# Designing a minibinder for a lipocalin-like protein

The target is a lipocalin-like domain-containing protein from an unclassified Bacteroidota bacterium. Its site combines a face of beta strands, the surrounding loops and a stretch near the C-terminus. The binder has 64 residues, forming a short strand and three helices.

Target sequence: MKYKTLSLAMMAVLLTLVMGCKKDSDNTAPVLGNFNYDGSSYSLSQGFIIGYGQSDTTSFGIDLVLMSSGLTIIESGGTATTVTGNGEVFGLSLFSTTQTVLEPGNYTFGLSQEAGTCTDGFLFIQYDPKNDEVVKQDAITGGTLVVIKVDDQYDLTMNMTTYLGKTTTASFKGTLSYLVAETKSLSLIQ

Starting binder: MKRLELDSEKSVKGLGRLMFFFMLRYYAIKNGVNFPAKSFLKSLDSVSPDKKYESYLEFFKSLQ

This is the structural model for those sequences.
């Protein structure tokens, strides 16, 4: 709650960066998108494609994960192992014909595990991984993701409905980093 | 249908809902089953912080 009032200060800092209009060594994470939920808007500055190590299929499960600058995924050798900080997450669970690239096109919510399907989604607001707490969360249960891609730049548009009966819209323009989900905590029983 | 088991308390303790969501998604993909994100998230709404580890294990077992 308190950090919502600080959003105006972050917006002022962002406007200052825009006015600078230079590649100077400013290392602050730029705002690349947002999602709207329950009457508020939340900034997004990072994007990931999370893969699951499949190799013998033509329909790959992947997750699109968009995050605010307050969260950091900790990775080791291309594997996402944990997350730290405090911030927002907007995620969609998809099936695609490729695993490391989010294929351009439309993804529509459905129950099949076929390429072009979005089967699940979620959003977390003020997610605190250390304490495993959120201020708000919801499950995304319907809608459409539109993917445009030119070279390594994505232009993502999402119009979604949620389990709690809300509407959530999101947009993101930028690159997506590929990581593999950490699954070694699970063992296959022979 | 193949089964997956959590290896140890150490493996999942402190994991948190995002990373555990990825583990559940992996399970669903490997077994060709639906993963009901809404059911998972709802199962956490009334769980005290010190009981979330057991809630994750219980939810995971309910998928099998």
């Amino acid at each position: 709650m308190k950090y919502k009032t600080l959003s105006l200060a972050m917006m002022a800092v962002l406007l200052t960066l825009v006015m600078g209009c230079k590649k100077d060594s400013d290392n602050t994470a730029p705002v690349l998108g947002n999602f709207n939920y329950d009457g508020s808007s939340y900034s997004l500055s990072q994007g990931f494609i999370i893969g699951y190590g499949q190799s013998d299929t033509t329909s790959f499960g992947i997750d699109l994960v968009l995050m605010s600058s307050g969260l950091t995924i900790i990775e080791s050798g291309g594997t996402a192992t944990t997350v730290t900080g405090n911030g927002e997450v907007f995620g969609l669970s998809l099936f695609s014909t490729t695993q490391t690239v989010l294929e351009p096109g439309n993804y529509t919510f459905g129950l099949s595990q076929e390429a072009g399907t979005c089967t699940d989604g979620f959003l977390f607001i003020q997610y605190d991984p250390k304490n495993d707490e959120v201020v708000k969360q919801d499950a995304i249960t319907g809608g459409t993701l539109v993917v445009i891609k030119v070279d390594d730049q994505y232009d993502l548009t999402m119009n979604m409905t949620t389990y709690l009966g809300k509407t959530t819209t999101a947009s993101f323009k930028g690159t997506l980093s590929y990581l593999v989900a950490e699954t070694k905590s699970l063992s296959l029983i022979q | 249908m193949k089964r997956l088991e959590l290896d140890s308390e150490k493996s999942v303790k402190g994991l948190g809902r995002l990373m555990f969501f990825f583990m559940l998604r992996y399970y669903a993909i490997k077994n060709g089953v639906n993963f009901p994100a809404k059911s998972f998230l709802k199962s956490l709404d009334s769980v005290s912080p010190d009981k979330k580890y057991e809630s994750y294990l219980e939810f995971f077992k309910s998928l099998q």

All structures here, and all verdicts on whether a change helps, hurts or preserves binding, come from computation rather than measurement. Each step changes binder residues in the parent sequence, the best design up to that point, and is compared with it.

## The first helix and the paired strand

Q: Step 1 changes tyrosine 26 to histidine and phenylalanine 35 to leucine. Tyr26 rests against target Tyr52, Thr183 and Leu186, while Phe35 grazes target Asp120. What happens?

A: Predicted binding is about the same, and the parent sequence stays. Leu35 still grazes Asp120, and the smaller histidine loses only Leu186, which appears tolerable here.

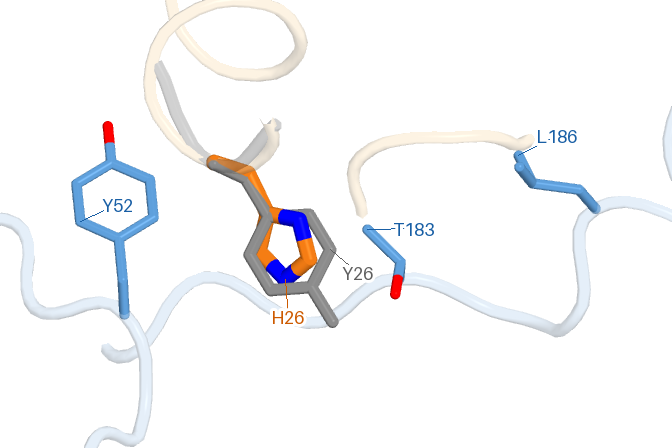
Tyrosine 26 to histidine beside target Tyr52, Thr183 and Leu186, with the old side chain gray, the new one orange and target residues blue. Here and below, any dashes link polar atoms that lie close in one sampled model; some don't hold up in repeat predictions, and the text doesn't count them.

Q: Step 2 changes glutamate 5 to lysine. Glu5 pairs its backbone with target Ser187 and touches Ile189. Does reversing the charge matter?

A: The computed effect is neutral, so the change is dropped. Lys5 pairs with target Ala80 instead, and one backbone partner may compensate for the other.

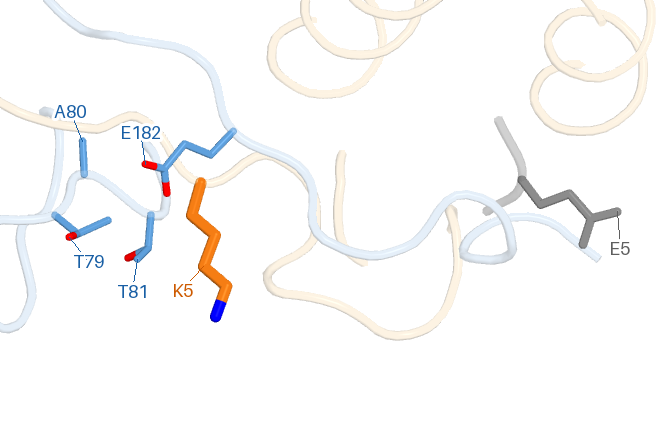
Glutamate 5 to lysine, with the old binder overlaid on the new pose, near target Thr79, Ala80, Thr81 and Glu182.

Q: Step 3 changes serine 11 to phenylalanine, arginine 17 to lysine, leucine 18 to glutamate and lysine 52 to glutamate. Ser11 has no stable partner. Arg17 and Lys52 form salt bridges with target Asp132 and Glu133 respectively, and Leu18 nestles among target Val83, Phe122, Phe124 and Tyr127. What follows?

A: A large predicted loss rules this set out. No reliable bound arrangement emerges. Plausibly, Glu18 buries a charge in a hydrophobic patch and Glu52 repels the acidic loop, but no change is isolated.

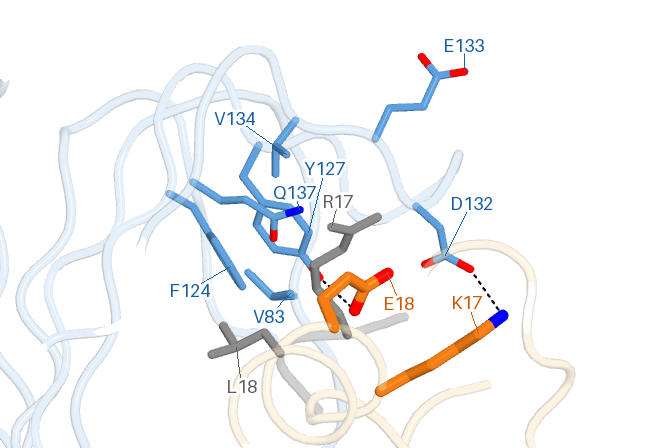
Arginine 17 to lysine and leucine 18 to glutamate near target Val83, Phe124, Tyr127 and Asp132.

Q: Step 4 changes lysine 2 to isoleucine, arginine 3 to lysine, phenylalanine 21 to tyrosine and lysine 38 to valine. The old residues touch target Leu188, Ile189, Phe122 and Tyr163 respectively. How does the design fare?

A: Predicted binding is stronger, and all four changes carry forward. Each keeps its partner, though Lys3 holds Ile189 only by the backbone. Tyr21 adds a hydrogen bond to target Ser93, while Ile2 and Val38 put nonpolar groups beside hydrophobic neighbors. Any of these could contribute.

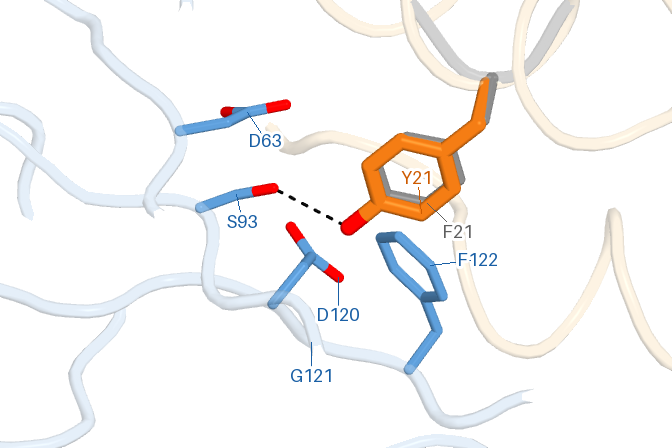
Phenylalanine 21 to tyrosine near target Asp63, Ser93 and Phe122.

## Around the second helix

Q: Step 5 changes proline 36 to serine. Pro36, just before the second helix, has no lasting target contact. What is the effect?

A: The change is computed to be favorable and joins the parent sequence. Ser36 only brushes target Asp120, but binder Asn34 gains a hydrogen bond to the backbone of target Leu111. Removing proline's constraint may let the loop settle differently.

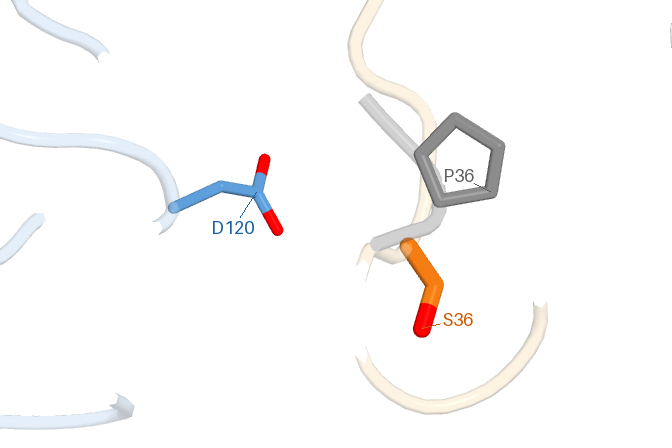
Proline 36 to serine beside target Asp120.

Q: Step 6 changes valine 38 to leucine and leucine 41 to glutamine. Val38 contacts target Ala139 and Tyr163, and Leu41 lies against target Phe124, Gln137 and Ala139. What results?

A: Predicted binding is weaker, and both are discarded. Leu38 loses Ala139. Gln41 hydrogen-bonds to the Ala139 backbone but leaves Phe124, suggesting that a polar bond may not repay lost hydrophobic contact.

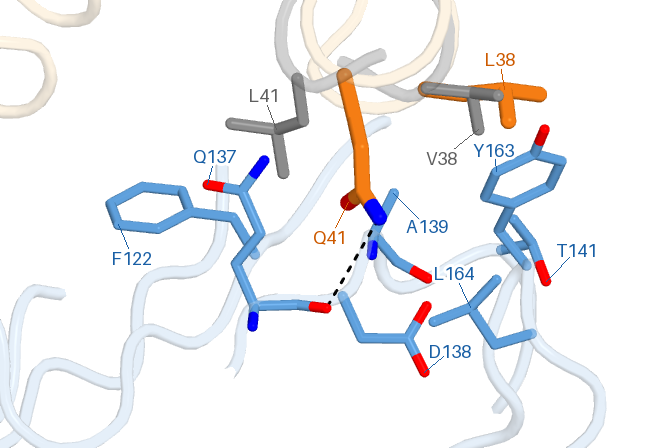
Leucine 41 to glutamine and valine 38 to leucine near target Gln137, Ala139 and Tyr163.

## Along the target's C-terminal stretch

Q: Step 7 changes phenylalanine 22 to tyrosine and methionine 23 to leucine. Phe22 touches target Ile50, Val65 and Ala181, and Met23 touches target Leu186. Does binding shift?

A: The prediction is essentially level, so neither is kept. Tyr22 retains Val65 but trades its other partners for target Tyr52 and Asp63. Leu23 keeps Leu186 and adds Thr183 and Ser185. Similar bulk seems acceptable at both positions.

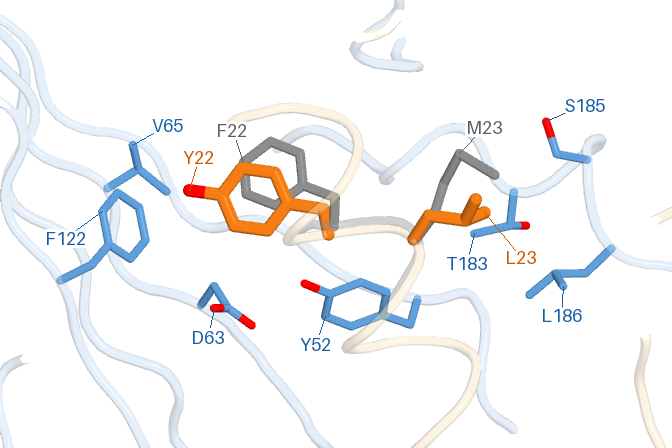
Phenylalanine 22 to tyrosine and methionine 23 to leucine near target Tyr52, Asp63, Val65 and Leu186.

Q: Step 8 changes aspartate 7 to phenylalanine and leucine 41 to serine. Asp7 hydrogen-bonds to target Ser185 and Ser187, and Leu41 covers target Phe124, Gln137 and Ala139. What is the outcome?

A: The pair is computed to be strongly unfavorable and is rejected. Phe7 touches target Leu186 but loses the hydrogen bonds, and Ser41 scarcely reaches Gln137. Weakening two separate anchors probably explains the drop.

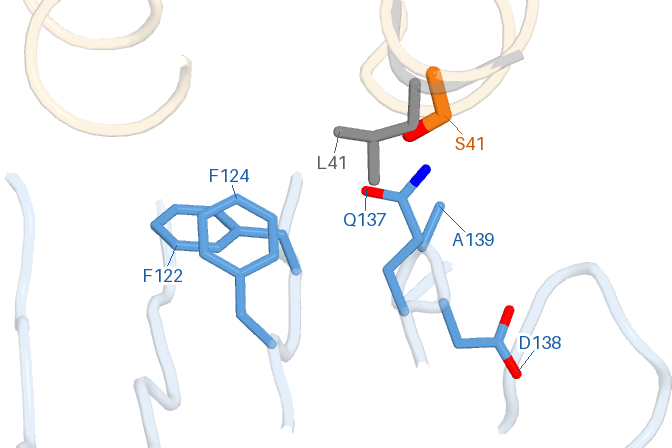
Leucine 41 to serine near target Phe124, Gln137 and Ala139.

Q: Step 9 changes glutamate 5 to lysine, valine 12 to phenylalanine, tyrosine 21 to phenylalanine and valine 33 to isoleucine. Glu5 pairs with target Ser187, Val12 skims Ser185, Tyr21 meets Ser93 and Phe122, and Val33's backbone bonds to Gln113. What do they do together?

A: There is no appreciable predicted difference, and the parent sequence stands. Lys5 again switches to target Ala80, Phe12 reaches Ile189, and Ile33 keeps its bond. Phe21 loses Ser93, so that bond seems dispensable in this combination.

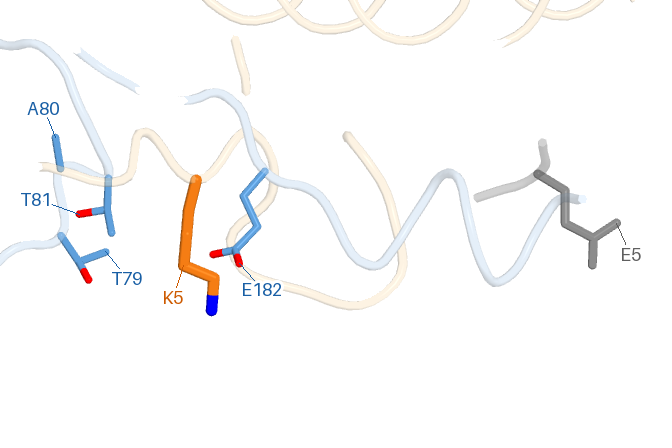
Glutamate 5 to lysine, with the old binder superimposed on the new pose, near target Thr79, Ala80, Thr81 and Glu182.

Q: Step 10 changes leucine 4 to methionine, aspartate 7 to asparagine, tyrosine 26 to histidine and alanine 37 to arginine. Leu4 touches target Leu188, Asp7 bonds to Ser185 and Ser187, Tyr26 meets Tyr52, Thr183 and Leu186, and Ala37 sits against Asp120. How do these fare?

A: Predicted binding is much weaker, and none is adopted. Met4 and Asn7 both gain contacts, and His26 again loses Leu186. Arg37 reaches target Phe122 while binder Tyr21 loses it, which might reflect crowding. The contacts do not explain so large a fall.

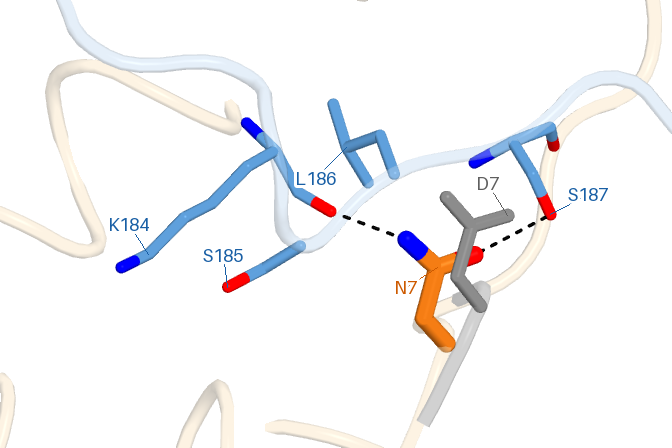
Aspartate 7 to asparagine beside target Lys184, Ser185, Leu186 and Ser187.

## The central helix and its surroundings

Q: Step 11 changes tyrosine 26 to leucine and asparagine 34 to proline. Tyr26 contacts target Tyr52, Thr183 and Leu186, and Asn34 bonds to the backbone of target Leu111. What happens?

A: This is a predicted gain, and both changes enter the parent sequence. Leu26 keeps tyrosine's partners, and binder Leu4 and Tyr27 now reach Leu186. Pro34 has no steady partner. Leucine may fit more neatly, or proline may stiffen the loop; their effects cannot be separated.

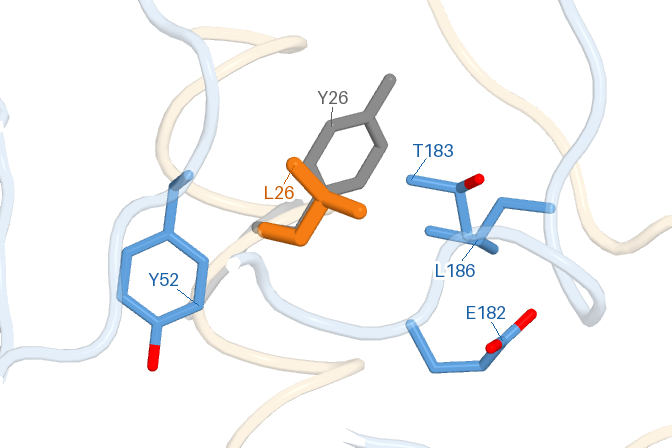
Tyrosine 26 to leucine among target Tyr52, Glu182, Thr183 and Leu186.

Q: Step 12 changes leucine 15 to asparagine. Leu15, in the loop before the first helix, makes only glancing contact with target Ser185. What is the result?

A: The change is computed to be unfavorable and is dropped. Asn15 hydrogen-bonds to target Thr82, but binder Ser11 loses a bond to Ser185 and Met19 leaves target Val83. Leucine may help position its neighbors.

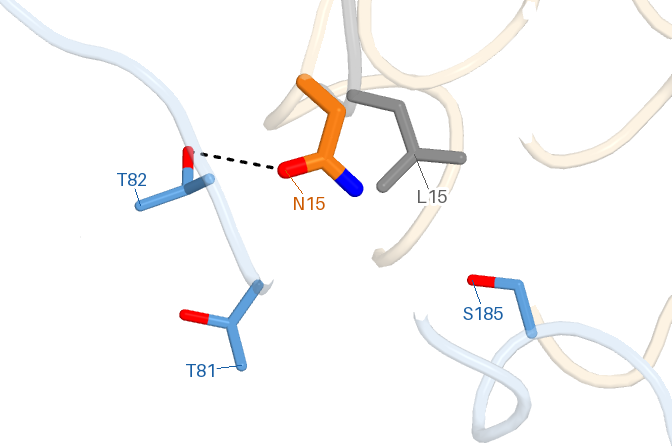
Leucine 15 to asparagine near target Thr81, Thr82 and Ser185.

Q: Step 13 changes leucine 15 to asparagine together with methionine 19 to phenylalanine. Leu15 skims target Ser185, and Met19 lies on target Thr82 and Val83. How does the pair compare?

A: It gives a predicted loss, leaving the parent sequence in place. Phe19 extends to target Ala80 and Thr81, while Asn15 finds no stable partner. Asn15 is unfavorable alone, so the ring is not necessarily at fault.

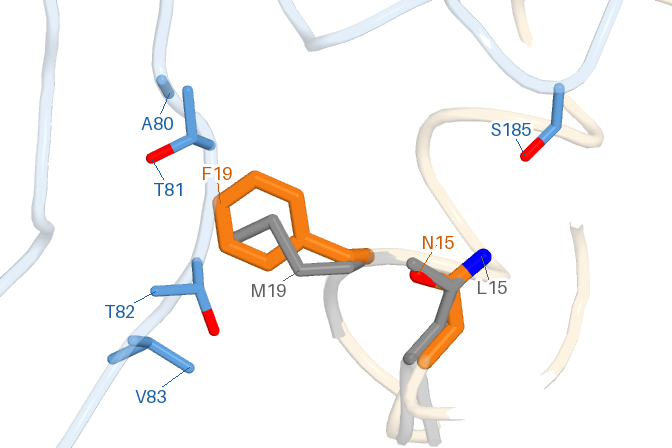
Methionine 19 to phenylalanine and leucine 15 to asparagine near target Ala80 through Val83 and Ser185.

Q: Step 14 changes lysine 3 to arginine, glutamate 5 to aspartate, tyrosine 21 to phenylalanine and phenylalanine 60 to leucine. Lys3 and Glu5 pair with target Ile189 and Ser187, Tyr21 meets Ser93 and Phe122, and Phe60 touches Leu186. What follows?

A: Predicted binding weakens, and the set is discarded. The pose shifts, with Arg3 pairing with target Thr81 close to the like-charged Lys184 and Asp5 making only faint contact. Phe21 loses Ser93, and Leu60 moves to Ile189. Disrupted strand pairing is a likely cause.

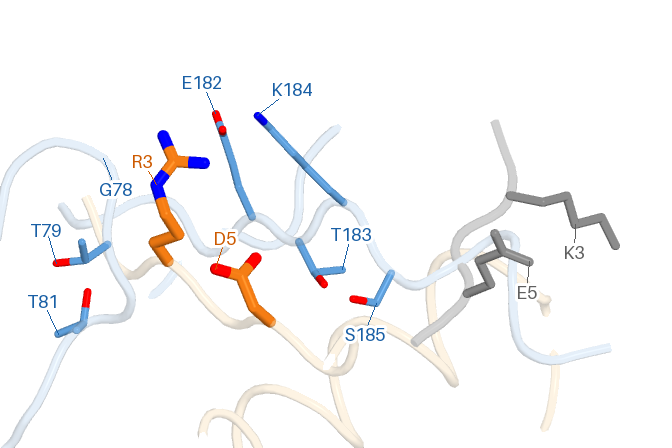
Lysine 3 to arginine and glutamate 5 to aspartate, with the old binder overlaid on the new pose, near target Thr79, Thr81 and Lys184.

## The target's acidic loop

Q: Step 15 changes arginine 17 to alanine and methionine 19 to phenylalanine. Arg17 bridges to target Asp132, bonds to Gln137 and lies along Phe124, Tyr127 and Val134. Met19 touches target Thr82 and Val83. What is the effect?

A: The pair is computed to be unfavorable and is not kept. Phe19 again spreads to Ala80 and Thr81. Ala17 keeps Phe124 and its backbone bonds but loses the salt bridge and the Gln137 bond, and binder Lys52 loses its bridge to target Glu133. Losing this charged network probably contributes.

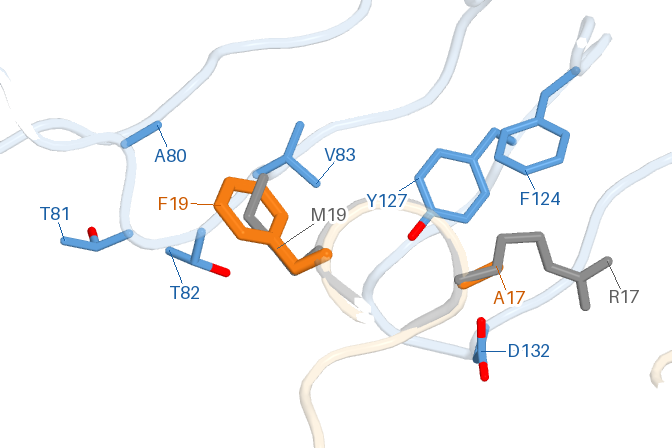
Arginine 17 to alanine and methionine 19 to phenylalanine near target Thr82, Val83, Phe124, Tyr127 and Asp132.

Q: Step 16 changes serine 11 to isoleucine, methionine 23 to leucine, proline 49 to lysine and lysine 52 to arginine. Ser11 bonds to target Ser185, Met23 touches Ser185 and Leu186, Pro49 grazes Glu133, and Lys52 bridges to Glu133. What results?

A: Predicted binding holds steady, and the parent sequence remains. Lys49 bonds to target Asn131, Arg52 bridges to both Asp132 and Glu133, and Leu23 adds Ile189. Ile11 loses its contacts and binder Lys3 leaves Ile189, so gains and losses may cancel.

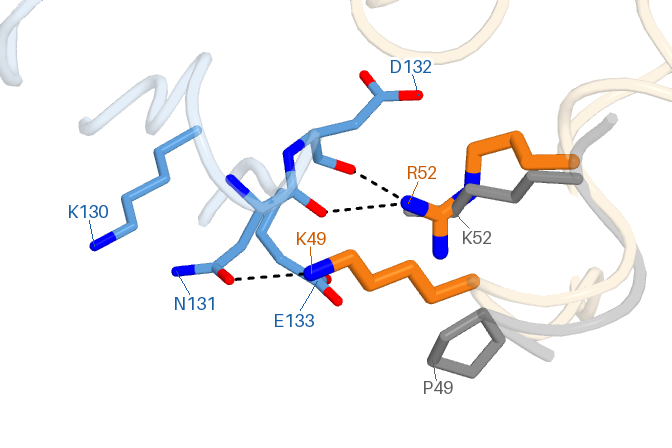
Lysine 52 to arginine and proline 49 to lysine beside target Lys130, Asn131, Asp132 and Glu133.

## The whole interface

The best design comes from step 11 and carries the changes of steps 4, 5 and 11. Its predicted binding is far stronger than the starting binder's, with a confidently modelled interface.

Final binder: MIKLELDSEKSVKGLGRLMFYFMLRLYAIKNGVPFSAVSFLKSLDSVSPDKKYESYLEFFKSLQ

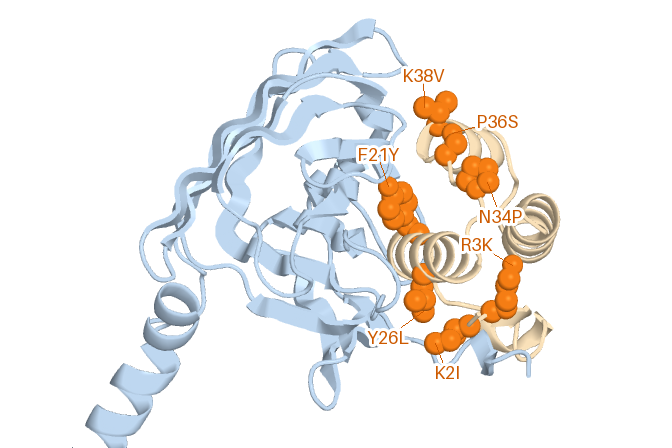
The final complex, with the target pale blue, the binder pale orange and side chains that differ from the start as orange spheres.

The predictions favor a hydrophobic first helix, with binder Leu18 against target Phe122, Phe124 and Tyr127, aromatic rings at 21 and 22, and Leu26 against target Tyr52 and Leu186. Binder Val38 and Leu41 extend the nonpolar contact to target Tyr163, Ala139 and Phe124.

They also favor positive side chains facing the target's acids: Arg17 at Asp132, lysine or arginine 52 at Glu133, and Arg25, never varied, at Asp63. Binder residues 3, 5 and 7 pair their backbones with target Ile189, Ser187 and Ser185. In the binder's loops, serine is preferred to proline at 36, and leucine to asparagine at 15.

Changes to avoid include polar residues at 41, acids at 18 and 52, alanine at 17 and replacement of Asp7, although each is tested only alongside other changes. Extra contacts alone do not ensure a predicted gain.